# Nanobody mutations against elongation factor Tu

Elongation factor Tu delivers aminoacyl-tRNAs to the bacterial ribosome. The target sequence came from Alphaproteobacteria and may represent a single domain. The binding site lay mostly across beta strands and neighbouring loops, with a mix of hydrophobic and charged side chains.

Target sequence: MDDATVRVHARIHLLTTEDGGRSTPLAGGSSYRPNHNFFDADNREMAIGFVELPDHPIPPGETFDAEIIFLNLSDLGLEASPGLVWRIQEGPKLVGSGEMLAILS

Starting nanobody (VHH): QVQLVESGGGLVQAGGSLRLSCAASGFTVSDANNAWFRRAPGKEREFVAAILADDGITFYTDSVKGRFTISRDHAKNTVSLQMNSLRPEDTAVYYCATNDGKRKKQYWGQGTRVTVSA

This is the structural model for those sequences.
Amino acid sequence: MDDATVRVHARIHLLTTEDGGRSTPLAGGSSYRPNHNFFDADNREMAIGFVELPDHPIPPGETFDAEIIFLNLSDLGLEASPGLVWRIQEGPKLVGSGEMLAILS
Amino acid sequence: QVQLVESGGGLVQAGGSLRLSCAASGFTVSDANNAWFRRAPGKEREFVAAILADDGITFYTDSVKGRFTISRDHAKNTVSLQMNSLRPEDTAVYYCATNDGKRKKQYWGQGTRVTVSA
Repeated sequence: MDDATVRVHARIHLLTTEDGGRSTPLAGGSSYRPNHNFFDADNREMAIGFVELPDHPIPPGETFDAEIIFLNLSDLGLEASPGLVWRIQEGPKLVGSGEMLAILS
Repeated sequence: QVQLVESGGGLVQAGGSLRLSCAASGFTVSDANNAWFRRAPGKEREFVAAILADDGITFYTDSVKGRFTISRDHAKNTVSLQMNSLRPEDTAVYYCATNDGKRKKQYWGQGTRVTVSA
């Protein structure tokens, strides 16, 4: 039985609005499912990851820690490890980057 | 065979500058997400800066914003970290790291030591 889910502790760096990121804060207190792009800007094979947001809004330009539950990293040929850096996108729009700090399960 | 070799470390006085270089072989740096990390004595390794594949968008940890600049050079196939206005708390071993769509693993260099004296 293949258990493809991986829970990680990540640091997320949001672009400022001026640099092309979001125009409004992330709402907070909910699950956020952006596109997680571990490859180049032309890549269309996204990781499925649910970001557990903190209980407060997070404005563009801020950095915050969150746990992320990834479903199918192995299907993309990825091995989760501390130090991975990836693109966080809404549709095709780059809104920030992720930094994998620790593998929890 | 992917290799990352850091260079440019050394001893420098506070307020000074240093440029680290990460020479890459086995892949093209512009096709990969590249980052610098550092490990200070007695501390865990921490993120410093990243430059994303293709479009070259950069991200920095808060403590280095405005002082450090990550860049890459396609012709030399290198990633660099320009470190200005250095402080003693910047003392660490600096590592470059990479992951890209053609590789299934993250790769790390051996590190280069930076010491900032008061």

All structures and binding outcomes here were computed, not measured. Numbering runs sequentially along each chain and follows no antibody scheme.

In the starting model, the binder's CDR2 placed L52, I57 and F59 against the target's strands, while A53 and D54 faced the loop around target D40. The binder's CDR3 lay near target G77 and L84, and its CDR1 residue N33 hydrogen-bonded to the backbone of target V85. Each design was made from the best one so far, called the baseline.

## F59->S and K104->Q

Computed binding went down sharply with F59->S and K104->Q. Binder F59 had rested on target H13, L15, G96 and S97, and binder K104 against target G77. The design had no reliable pose. Losing the broad aromatic surface was a plausible cause, but the lysine's charge was removed at the same time.

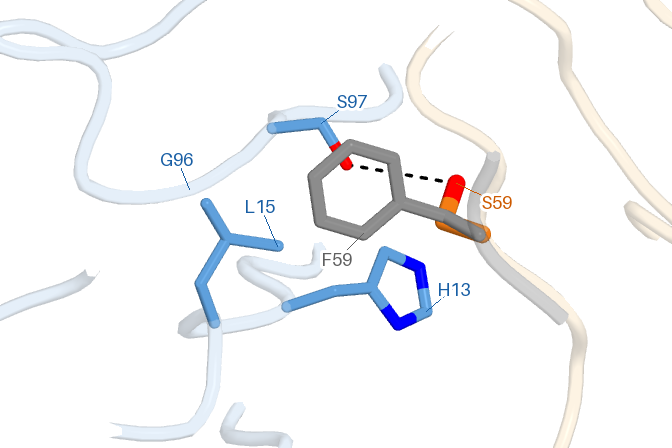
Binder F59->S beside target H13, L15, G96 and S97, with the old side chain gray, the new one orange and target residues blue. Each close-up shows one of several predicted models, with close polar atoms joined by dashes; a bond that most other predictions lack is treated as absent in the text.

## L52->I

L52->I was predicted to weaken binding. The binder's leucine had touched target R87 and L94, and the mutant could not be placed with confidence. Isoleucine is similarly hydrophobic but branches closer to the backbone, which suggested that shape mattered here.

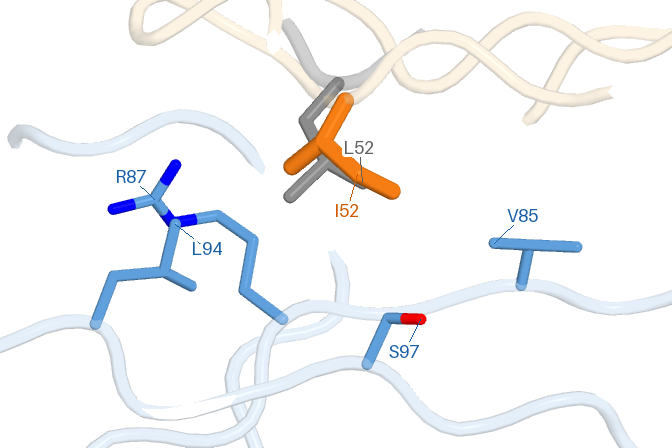
Binder L52->I near target V85, R87, L94 and S97.

## L52->P and F59->L

Together, L52->P and F59->L lowered computed binding greatly, leaving no dependable pose. Proline may have distorted CDR2 where it met target R87 and L94, while leucine may have covered less of the patch around target H13 and L15. Their effects could not be separated.

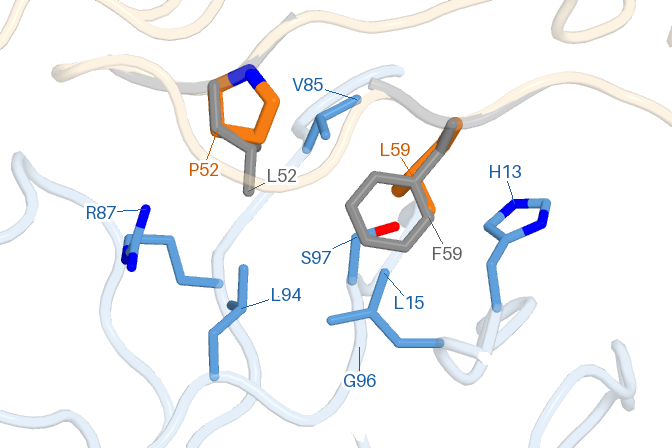
Binder L52->P and F59->L overlaid on the baseline pose, near target H13, L15, R87 and L94.

## D55->G

A large drop in computed binding followed D55->G. Binder D55 had formed a salt bridge with target R87. The new pose was uncertain, but glycine cannot supply that charge pair and might also have loosened the loop.

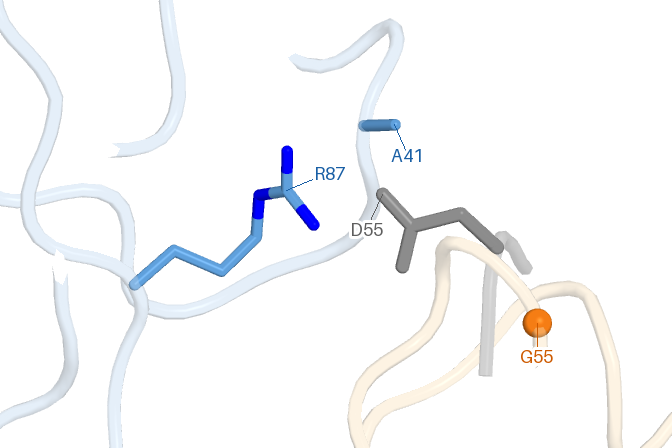
Binder D55->G with target A41 and R87.

## D55->E and D100->Y

Binding was predicted to weaken with D55->E and D100->Y, and no trustworthy pose emerged. Glutamate kept the charge that had paired with target R87, though its extra length may have spoiled the geometry. Binder D100 had only grazed target F39, and a bulky tyrosine there could also have been responsible.

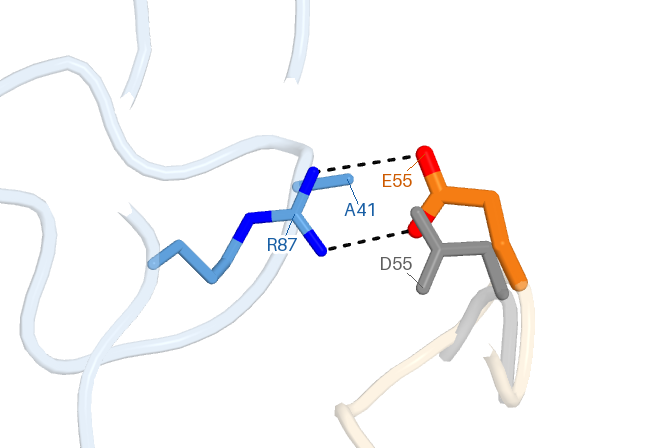
Binder D55->E with target A41 and R87.

## N99->H

Computed binding went up sharply with N99->H, and this design became the baseline. The binder's asparagine had contacted target L84 and hydrogen-bonded to the backbone of target V85. Histidine kept the L84 contact and bonded to the backbone of target F38 instead. Its larger ring probably spanned the gap between strand and loop better.

Elsewhere, binder K104 gained a hydrogen bond to the backbone of target L76, while binder Q106 lost its packing against target G83.

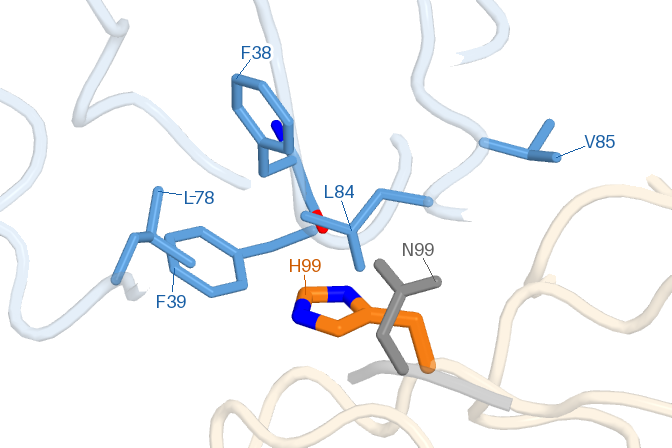
Binder N99->H among target F38, F39, L78, L84 and V85.

## L52->I on the H99 baseline

Repeated on the new baseline, L52->I was predicted to weaken binding greatly. Binder L52 had been lying against target L94, and isoleucine again gave no reliable pose. A loss on both backgrounds supported the idea that this spot suited leucine's shape.

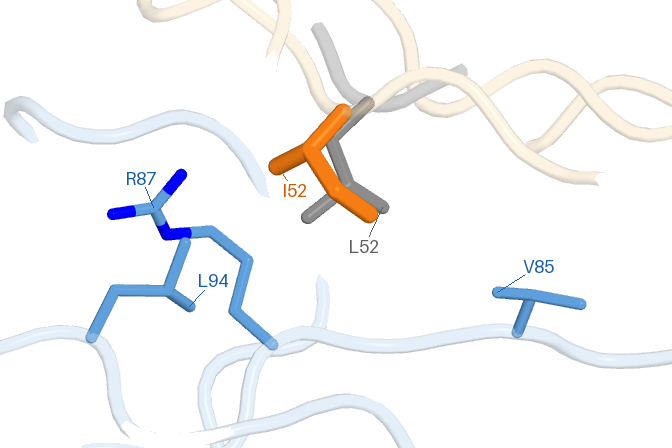
Binder L52->I near target V85, R87 and L94.

## I57->L

I57->L sent computed binding far down. Binder I57 had also leaned on target L94, and the mutant's placement was unresolved. That contact alone did not explain so large an effect, although branching next to the backbone may have helped hold the local shape.

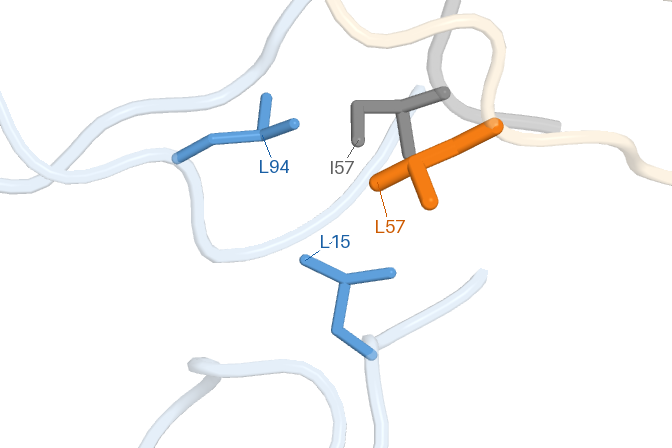
Binder I57->L beside target L15 and L94.

## D54->T and I57->V

D54->T with I57->V was predicted to strengthen binding, and both mutations were carried forward. Binder D54 had sat close to the like charges of target D40 and D42, whereas neutral threonine hydrogen-bonded to D40. Binder V57 kept the contact with target L94 and shared isoleucine's beta branch. Relief of charge repulsion was a likely explanation, but neither mutation was tried alone.

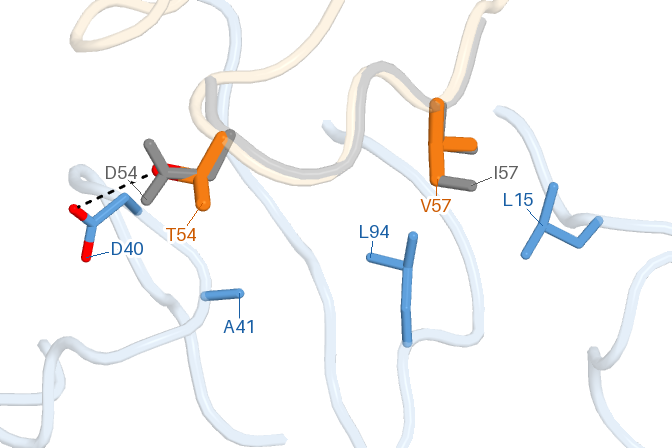
Binder D54->T and I57->V with target L15, D40, A41 and L94.

## F59->N and K104->F

Computed binding fell steeply with F59->N and K104->F, and the pose was uncertain. Asparagine was probably a poor substitute for the ring over target H13 and L15. Binder K104 had touched target F39 and G77 and bonded to the L76 backbone, and a phenylalanine side chain cannot donate such a bond. Either change could have contributed.

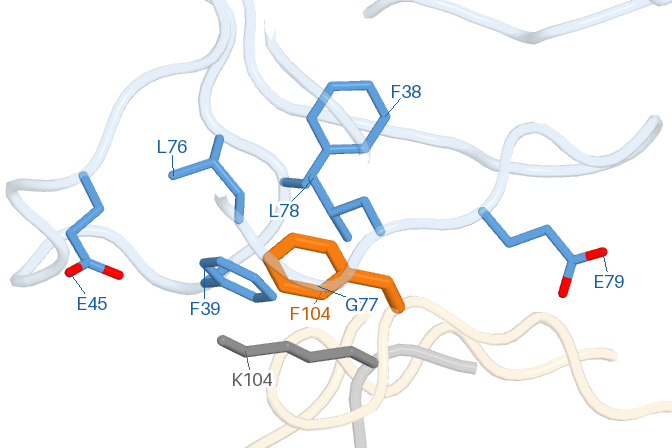
Binder K104->F overlaid on the baseline pose, near target F39, E45, L76 and G77.

## A53->H

A53->H was predicted to weaken binding substantially. The binder's alanine had fitted its methyl group against target D40. With no credible pose for the mutant, crowding of that target loop was a reasonable but unconfirmed explanation.

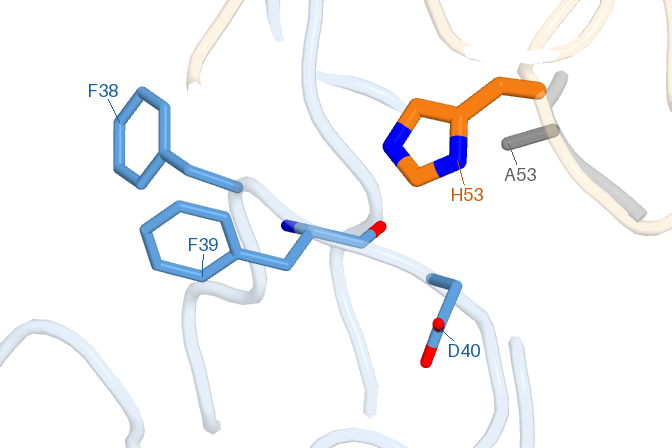
Binder A53->H next to target F38, F39 and D40.

## A53->W

With A53->W, computed binding again went down heavily. The complex could not be modelled confidently, but tryptophan needs far more room than alanine had used beside target D40. The two ring substitutions together suggested a tight space.

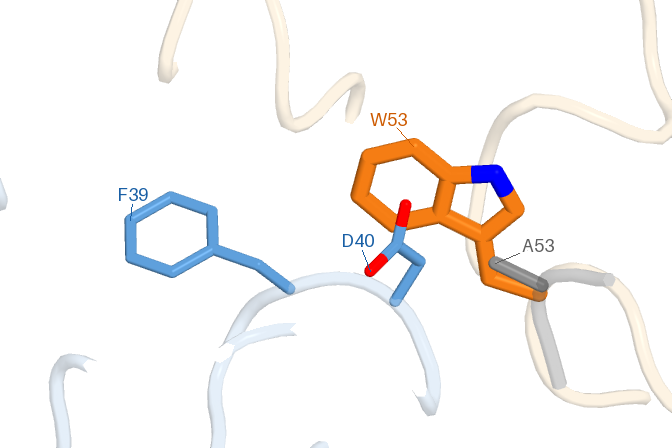
Binder A53->W next to target F39 and D40.

## F59->S and K104->E

Pairing F59->S with K104->E brought a large fall in computed binding and no settled pose. Serine removed the ring that had covered target H13, L15, G96 and S97. Glutamate could not donate a hydrogen bond to the backbone of target L76, and may have been repelled by target E45. The share of each mutation was unknown.

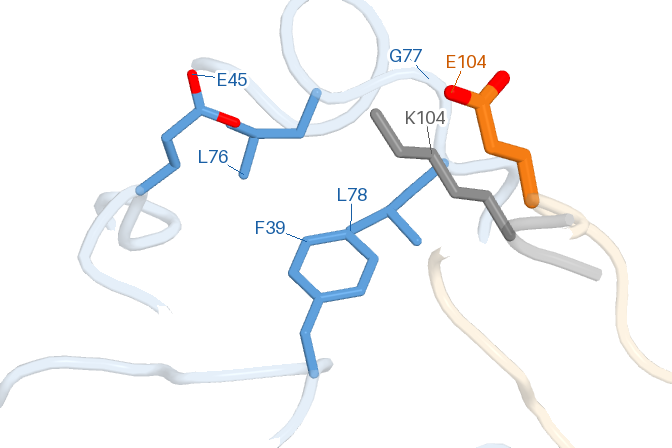
Binder K104->E among target F39, E45, L76, G77 and L78.

## F59->L

On its own, F59->L was predicted to weaken binding greatly. Although the pose was unreliable, this design isolated binder position 59. Hydrophobicity was apparently not enough there: a flat ring probably lay better across target H13, L15 and the G96 and S97 stretch, where glycine leaves the backbone accessible.

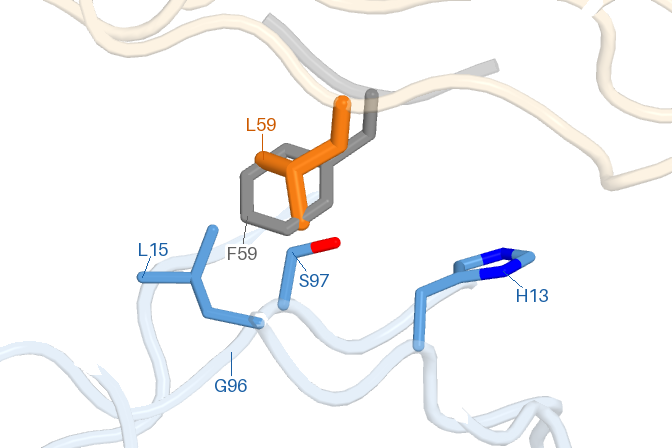
Binder F59->L beside target H13, L15, G96 and S97.

## V57->R and K104->M

Computed binding dropped far below the baseline with V57->R and K104->M, and the new contacts could not be established. Arginine put a long, charged chain where valine had met hydrophobic target L94. Methionine kept much of lysine's reach but lacked a side-chain donor for the backbone of target L76. Either might have explained the loss.

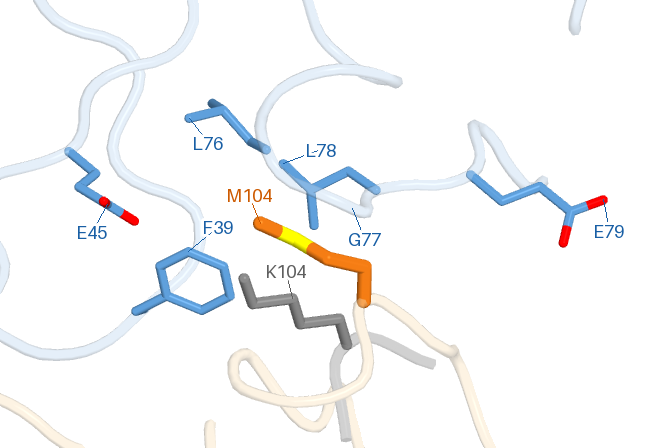
Binder K104->M overlaid on the baseline pose, near target F39, E45, L76 and G77.

## D100->E and K104->R

Computed binding went up with D100->E and K104->R, and both were kept. Binder R104 retained the contact with target F39 and the bond to the L76 backbone, lost the G77 contact, and added a salt bridge with target E45. Binder position 100 had no persistent target contact before or after. The new charge pair offered the clearest explanation, though an indirect effect of E100 could not be excluded.

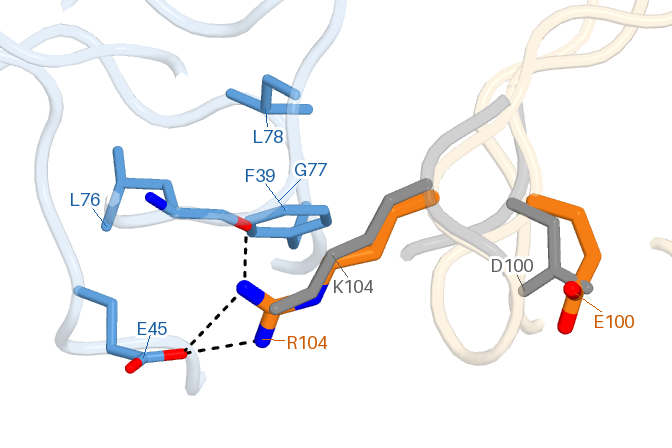
Binder K104->R and D100->E with target F39, E45, L76, G77 and L78.

## The final design

The best design carried D54->T, I57->V, N99->H, D100->E and K104->R. Its interface was modelled with confidence, and its computed binding was far above that of the starting nanobody.

Final sequence: QVQLVESGGGLVQAGGSLRLSCAASGFTVSDANNAWFRRAPGKEREFVAAILATDGVTFYTDSVKGRFTISRDHAKNTVSLQMNSLRPEDTAVYYCATHEGKRRKQYWGQGTRVTVSA

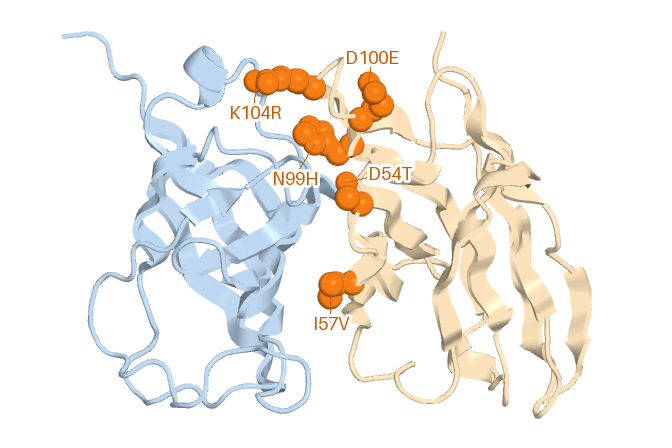
The whole final complex, with the target pale blue, the binder pale orange and side chains that differ from the start as orange spheres.

## What this target wants from a binder

Over the target's strands, the predictions favored closely fitted hydrophobic side chains in CDR2: phenylalanine at 59 against target H13, L15, G96 and S97, with leucine at 52 and a beta-branched residue at 57 against target L94. They also favored aspartate at 55 opposite target R87, a small residue at 53 and, less certainly, a neutral one at 54 beside target D40. The hydrogen bond from binder T54 did not persist in the final model.

In CDR3, they favored histidine at 99, which in the final model touched target F38, F39 and L84. Position 104 appeared to suit a long, positive hydrogen-bond donor, with arginine reaching both target E45 and the L76 backbone, although it was only ever mutated alongside another position. Binder N33, F37, F47, Q106 and W108 completed the interface and were never varied.

The predictions argued against bulky rings at binder position 53, removing the acid at 55 and replacing the ring at 59. Even exchanges between leucine and isoleucine at 52 and 57 lowered computed binding.